Client: The target is a KGK family protein from Anabaena: MNNKYIPLNCGDDILSLGKDIFKISRFKELVIREIRENLMLQTCNSEQQSQGSIIQLFKTVQVGEEVIDISNIQFQFFKDCQLLIRGNKNWQTGKLKVQISISPLGKQADEVYIEFYSDELDEPLTLENLPQISKNMTYSKSYY

The starting nanobody, numbered sequentially along its chain, is: EVQLVESGGGLVQAGGSLRLSCVASGISPRMVSMAWYRQPPGNERDWVATIIGSYTEYADSVKGRFTVSRDNAKNTLYLQMNSLEPEDTATYYCWDMLNNIWGQGTLVTVSS

Here is the predicted structure of the unmutated complex.
């Protein structure tokens, strides 16, 4: 009997968000695609001349004379949802925690990690009571 | 659904050249944000090159020898590999980063 977040490692679990229903595997694909599409938007100067895509701005950071590669950009969001675990007949109401890691130049695979917290469980001693301010700094963005 | 098929691999002697192709097919293929990877025998996949729009970037080990290009009319990504070395022996994969789709790979063997 476990009152914790449930990691959603099974791609066949079913997620309901408002009017839409997704397999977890498909939801992961769509989230990554949406983020990458937004990062592929072209930037322009004040004369509307293209300066490259947004994701190219996140290749490096310069601190003084050092040019430092950015290895990944992290995004995190929470969303109220309903979940149907494969094999179960009852929907559970709760909240998703979604963490995404994007490699700007594709030097590593992208990753999506999803956890589910059920509203029907007692609050565990873990982090559910304490919103964790992400230790991922100003380089992370989320779109909804 | 987009599918990627690599081709052009084979056996080549050191110093030689090959051109790999990655053809995208299916409903609404987009080749805007693509990468080449390679997996040497018994090792992990290593990043080789990236193309995002007109921007290209290369791993240090292949800079100056490899060139990535794209033909949007043919939905084809190319990797021109020159001055091949035995260390370039690997299975080469293309990756559509936007759709998170990998091809099946094409084997390149560089002999001494």
């Amino acid at each position: 009997m476990n009152n914790k977040y449930i990691p959603l490692n099974c791609g066949d679990d079913i997620l309901s968000l408002g009017k839409d229903i997704f397999k977890i595997s498909r939801f992961k694909e769509l989230v990554i695609r949406e983020i990458r599409e937004n990062l592929m938007l072209q930037t322009c100067n004040s004369e509307q001349q293209s300066q490259g895509s947004i994701i190219q701005l996140f290749k490096t950071v310069q601190v003084g004379e050092e040019v430092i590669d950015i290895s990944n950009i992290q995004f995190q969001f929470f969303k109220d949802c309903q979940l149907l675990i494969r094999g179960n007949k009852n929907w559970q109401t709760g909240k998703l925690k979604v963490q995404i890691s994007i490699s700007p130049l594709g030097k590593q695979a992208d990753e999506v990690y999803i956890e589910f917290y059920s509203d029907e469980l007692d609050e565990p001693l873990t982090l559910e009571n304490l919103p964790q301010i992400s230790k991922n700094m100003t380089y992370s963005k989320s779109y909804y | 659904e987009v599918q990627l098929v690599e081709s052009g691999g084979g056996l080549v002697q050191a110093g030689g050249s090959l051109r790999l192709s990655c053809v995208a097919s299916g409903i609404s293929p987009r080749m805007v944000s693509m990468a080449w990877y390679r997996q040497p025998p018994g090792n992990e996949r290593d990043w080789v090159a990236t193309i995002i729009g007109s921007y290209t970037e290369y791993a240090d080990s292949v800079k100056g020898r490899f060139t990535v290009s794209r033909d949007n009319a043919k939905n084809t990504l190319y990797l021109q590999m020159n001055s091949l070395e035995p260390e370039d022996t690997a299975t080469y994969y293309c990756w559509d980063m936007l759709n998170n789709i990998w091809g099946q790979g094409t084997l390149v063997t560089v002999s001494s």

Consultant: Every structure and change in binding discussed here is a prediction, not a measurement.

Client: What happens with W95A and M97R, both in CDR3?

Consultant: They give a predicted loss. In the starting design, W95 lies against the target's G106 and A109, and M97 against its R36. The variant has no reliable binding pose. Removing a large ring and placing a positive charge beside an arginine could both hurt, but their effects cannot be separated.

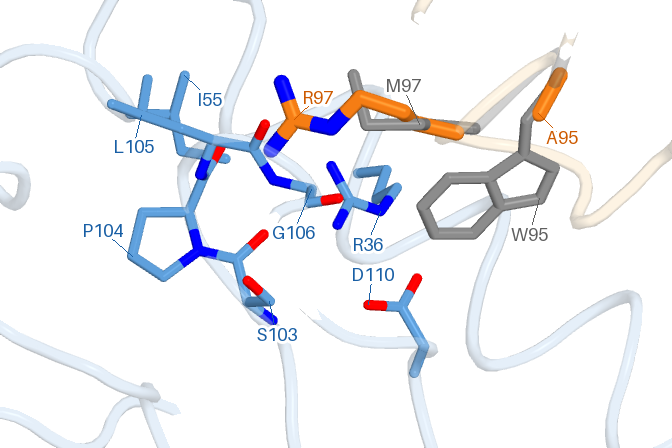
W95A and M97R, laid onto the earlier pose near target R36, G106 and D110; in close-ups, old side chains are gray, new ones orange and target residues blue. The close-ups each come from a single predicted structure, whose polar contacts are dashed; the text counts only contacts that most of the models share.

Client: And Y55I alone, in CDR2?

Consultant: Predicted binding is essentially unchanged, so the starting design remains the incumbent. The tyrosine touches the target's Q56 and K59 and hydrogen-bonds to K59, while isoleucine keeps only the Q56 contact. Elsewhere, binder I52 gains contact with target L105, and binder S33 loses target M40. The tyrosine's hydrogen bond appears dispensable.

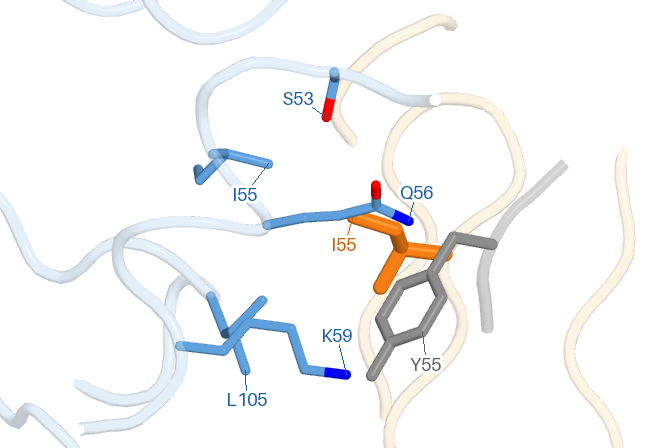
Y55I beside target Q56, K59 and L105.

Client: How about Y55H, T56A and M97Q?

Consultant: This variant is predicted to bind more weakly, and its placement is uncertain. Binder T56 has no lasting target contact to lose, whereas Y55 and M97 both sit in the interface. Glutamine may be too polar to replace methionine along the target's R36, though the other mutations could contribute.

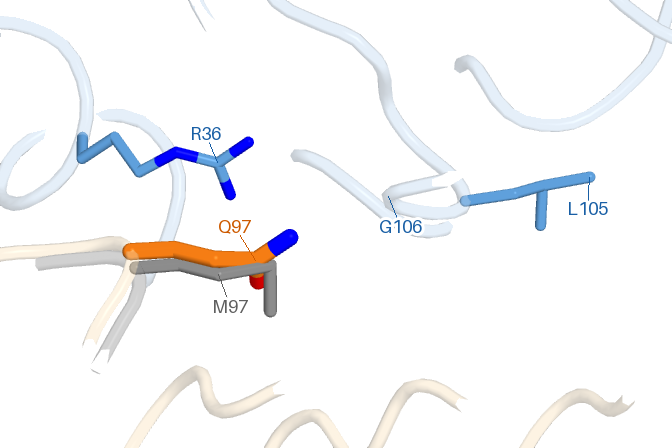
M97Q near target R36, L105 and G106.

Client: What of S33A, G53E and N100P, one in each CDR?

Consultant: Together they bring a predicted gain and become the incumbent. Binder G53 and N100 make no steady contacts, but E53 lies against the target's M40 and hydrogen-bonds to Q42, while P100 rests on its helical residues E29 and I32. A33 only grazes M40, which serine contacted more fully. Binder Y55 loses target Q56 and its hydrogen bond to K59, but picks up L105. Putting two idle positions to work plausibly explains the gain, though no mutation is isolated.

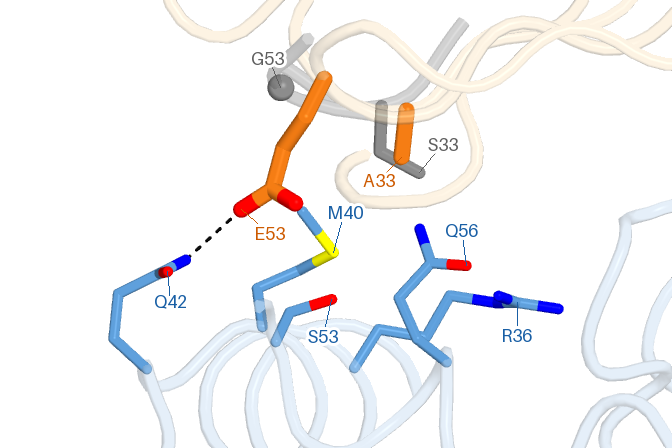
G53E and S33A near target M40, Q42 and S53.

Client: What do A35S, I52V and E53S do?

Consultant: The result is a large predicted loss, with no dependable pose. In the incumbent, A35 only brushes the target's G106, but I52 fits among target M40, I55 and L105. Shortening it may leave that hydrophobic patch underfilled, and serine at binder position 53 probably cannot reach Q42 as glutamate does.

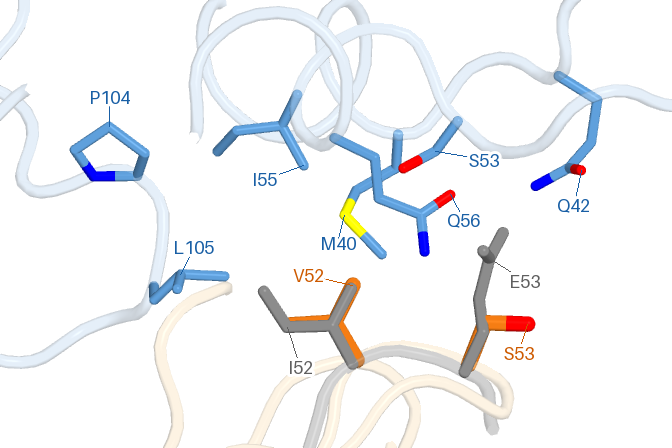
I52V and E53S near target M40, Q42, I55 and L105.

Client: Suppose V32R, in CDR1, is combined with Y55I?

Consultant: The pair is computed to be favorable, and both are carried forward. Like valine, R32 contacts the target's M40, but it also forms a salt bridge with E37, which binder R30 gives up. Binder I55 touches target Q56 instead of K59 and L105, while binder E57 trades a salt bridge with K107 for contact with L105. Since Y55I was neutral earlier, arginine is the likelier contributor, although the background has changed.

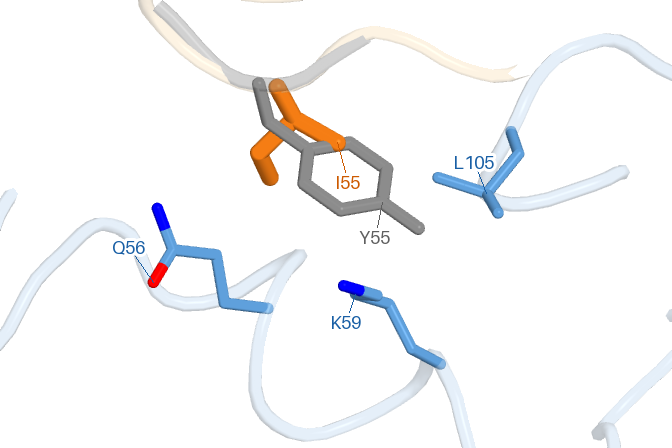
Y55I with target Q56, K59 and L105.

Client: How do I55F and L98S fare?

Consultant: Binding is predicted to weaken. Phenylalanine leaves the target's Q56 for K59 and L105. Leucine 98 lies along the target helix at R36, E37 and M40, which serine hardly reaches, and binder R32 loses its salt bridge. Some contacts appear, including a bridge from binder E57 to target K107, but they apparently do not make up for the lost nonpolar surface.

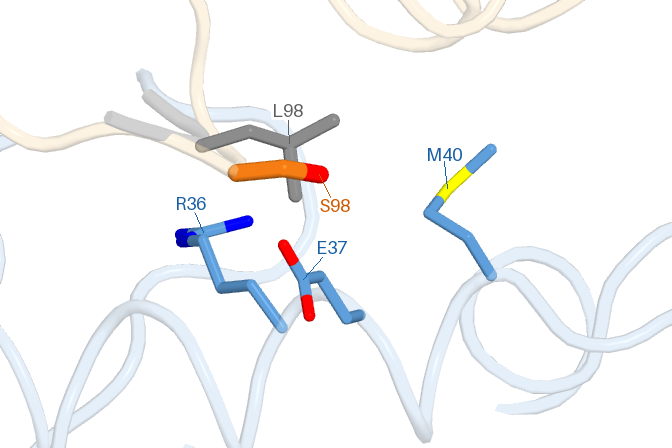
L98S beside target R36, E37 and M40.

Client: What about T50Y, I52L and I55P, all in CDR2?

Consultant: They are computed to be strongly unfavorable, and no clear pose emerges. Binder T50 rests against the target's L105 and hydrogen-bonds to its backbone, a close fit that tyrosine probably cannot copy. Leucine also reshapes the side chain meeting target M40 and L105, and proline may distort the binder's loop.

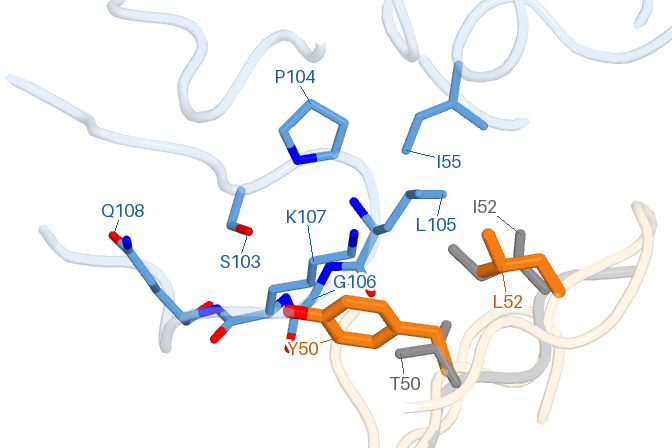
T50Y and I52L, laid onto the earlier pose near target I55, L105 and G106.

Client: And R32V with E53Y?

Consultant: That gives a predicted loss. Valine keeps the contact with the target's M40 but cannot bridge to E37, and binder R30 resumes that role. E53 contacts M40 in this incumbent; tyrosine does too, while hydrogen-bonding to its backbone and reaching target Q42 and S53. Those additions leave the loss poorly explained by contacts, though position 32 may be the better place for the salt bridge.

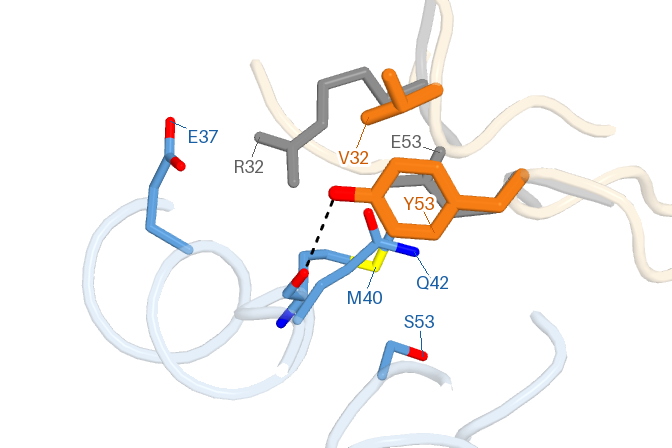
E53Y and R32V near target E37, M40, Q42 and S53.

Client: What comes of M97F and N99Y in CDR3?

Consultant: The variant is predicted to bind much more weakly. F97 touches the target's R36 and G106, as methionine does, while Y99 leans on target R33 without the backbone hydrogen bond N99 makes there. Framework Y37 loses its hydrogen bonds to the backbone of target K107 and Q108, and binder W95 loses G106. Although binder W47 gains a bond to the L105 backbone, the added rings seem to unseat this target loop.

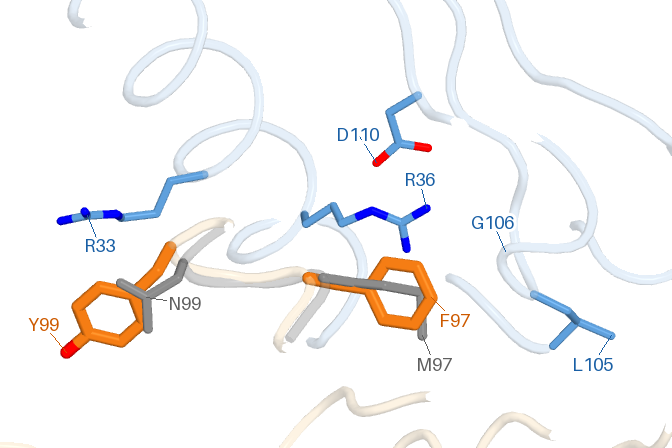
M97F and N99Y near target R33, R36 and G106.

Client: How about T50F, E57V and N99R?

Consultant: A large loss is predicted, and the binder cannot be placed reliably. Phenylalanine lacks the hydroxyl that lets T50 bond to the target's L105 backbone, and may crowd it. Valine shortens another L105 neighbor, binder E57, and R99 puts a positive charge near target R33. Any of these could be responsible.

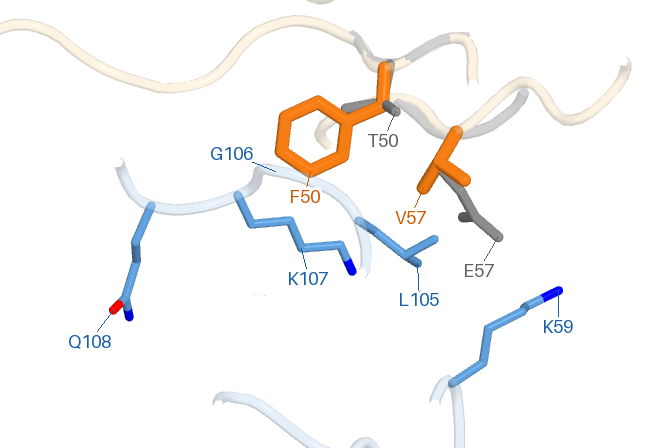
T50F and E57V, laid onto the earlier pose near target K59, L105 and K107.

Client: What if I55L accompanies E57S?

Consultant: This pair is computed to be very unfavorable, with no trustworthy pose. In the incumbent, binder I55 touches target Q56 and binder E57 touches L105. Serine gives up both reach and a negative charge near the target's K59 and K107, which may matter, but leucine's different branching cannot be ruled out.

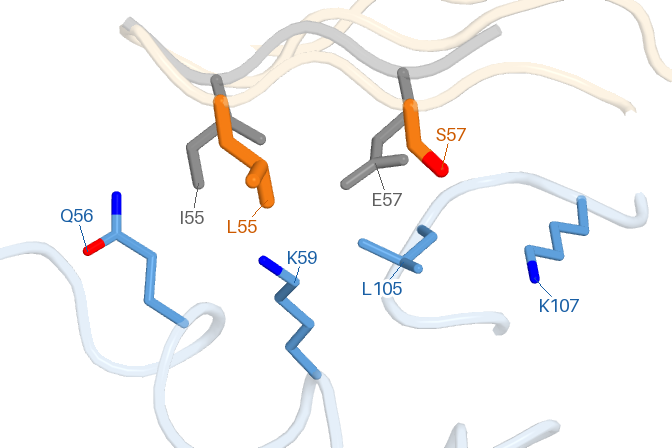
I55L and E57S near target Q56, K59, L105 and K107.

Client: And L98V by itself?

Consultant: It is predicted to bind more tightly and becomes the incumbent. Valine keeps leucine's contacts with the target's R36 and E37 but lets go of M40. Meanwhile binder E53 settles against target S53, hydrogen-bonding to its side chain and backbone. The gain belongs to this mutation, perhaps because a compact nonpolar side chain lets the binder seat better along the helix.

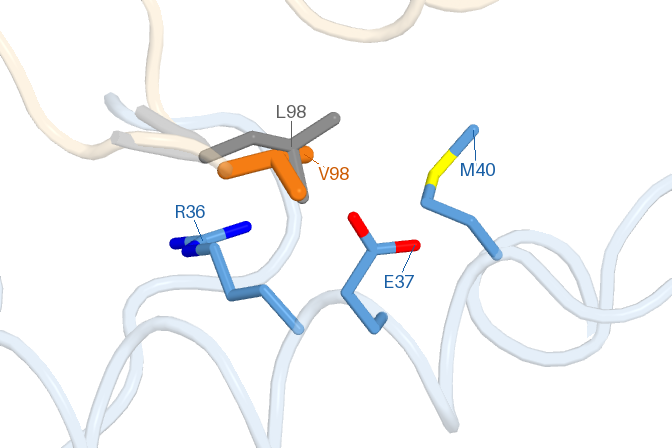
L98V beside target R36, E37 and M40.

Client: What do T50W, I52M and E57S give?

Consultant: A large predicted loss, with the pose unresolved. All three original residues touch the target's L105; I52 also meets M40, and E57 now forms a salt bridge with K59, which serine cannot. Every aromatic tried at position 50 accompanies a large loss, suggesting limited room, though always alongside other mutations.

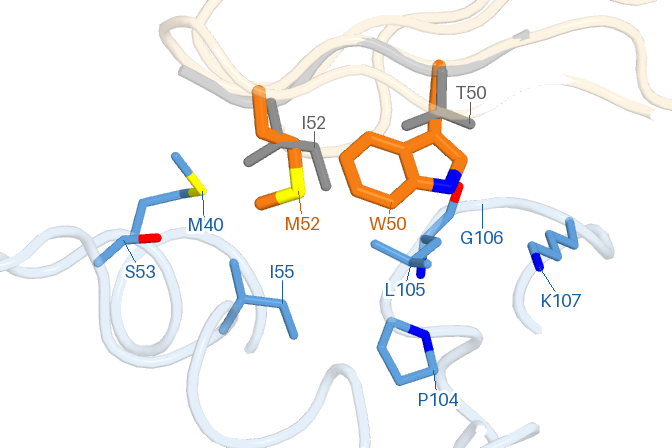
I52M and T50W, laid onto the earlier pose near target M40, I55 and L105.

Client: How do I55L and P100R compare with the incumbent?

Consultant: Predicted binding is far weaker. R100 keeps proline's contacts with the target's E29 and I32 and adds salt bridges to E29 and D110. Leucine moves from target Q56 to K59, binder E53 loses some of its hold on target S53, and binder W95 loses G106. The new bridges do not rescue the variant. Proline's rigidity may matter, but I55L has now appeared in two large losses.

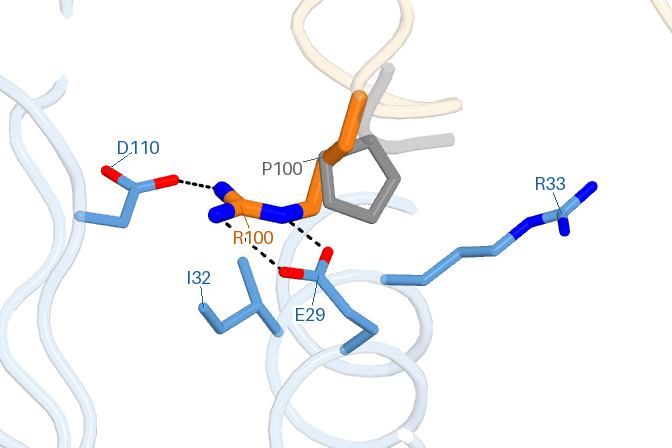
P100R near target E29, I32 and D110.

Client: What about R30N with E53L?

Consultant: These are computed to be unfavorable. Neither residue at binder position 30 holds a steady contact. E53, however, now hydrogen-bonds to the target's Q42, S53 and Q56, whereas leucine retains only the M40 contact. Binder I52 also loses M40, and V98 loses R36. The missing polar network is the likeliest cause.

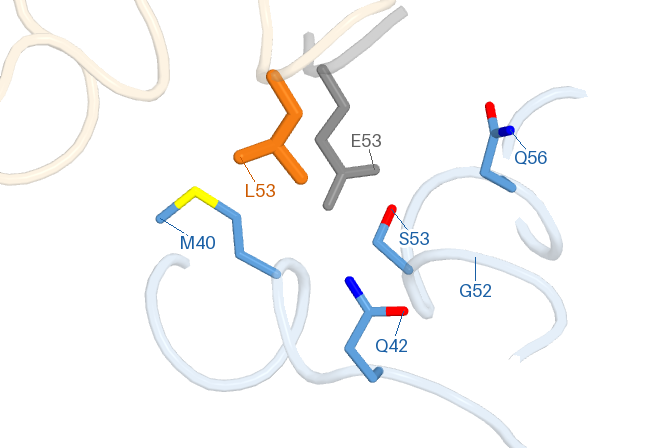
E53L near target M40, Q42, S53 and Q56.

Client: And I55T with V98K?

Consultant: They produce a large predicted loss and no convincing pose. Threonine offers less nonpolar surface to the target's Q56. Lysine might pair with target E37, but it replaces a compact side chain with a long, positive one beside R36, which may suit the site poorly.

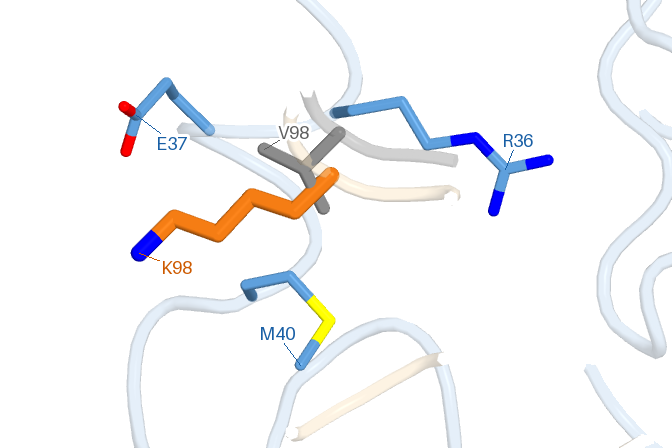
V98K beside target R36, E37 and M40.

Client: Which design is best overall?

Consultant: The one carrying V32R, S33A, G53E, Y55I, L98V and N100P. It is predicted to bind far more tightly than the start, with moderate confidence in its interface: EVQLVESGGGLVQAGGSLRLSCVASGISPRMRAMAWYRQPPGNERDWVATIIESITEYADSVKGRFTVSRDNAKNTLYLQMNSLEPEDTATYYCWDMVNPIWGQGTLVTVSS

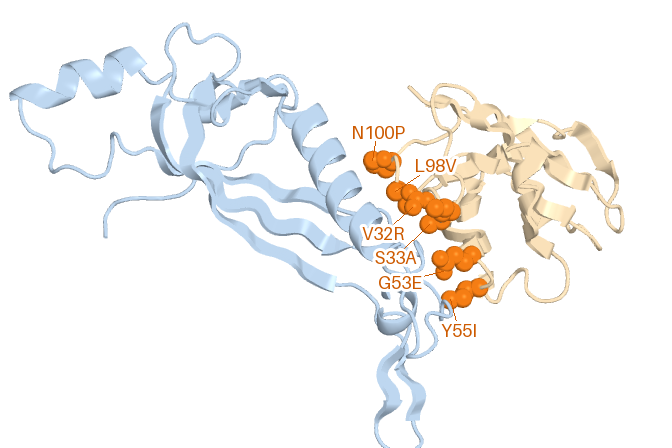
The final complex, with the target pale blue, the binder pale orange and side chains differing from the start as orange spheres.

Client: What does this target want from a binder?

Consultant: The predictions favor a close fit to two regions. On the target loop from L105 to D110, binder Y37 and T50 supply hydroxyls for backbone hydrogen bonds, W47 and W95 supply broad rings, and I52 spans L105 and M40. Along the target helix from E29 to M40, the favored binder residues are arginine at 32 to pair with E37, flexible methionine at 97, compact valine at 98, asparagine at 99 to bond with R33, and proline at 100.

Around these, the predictions favor glutamate at binder position 53 for the target's polar Q42, S53 and Q56, isoleucine at 55 against Q56, and glutamate at 57 near K59.

They argue against aromatics at binder positions 50, 97 and 99, polar or positive side chains at 97 and 98, reshaping I52, and removing the glutamates. Most of those warnings come from combined mutations, so they remain inferences. Extra contacts alone do not ensure a predicted gain, especially when the hold on the target loop slips.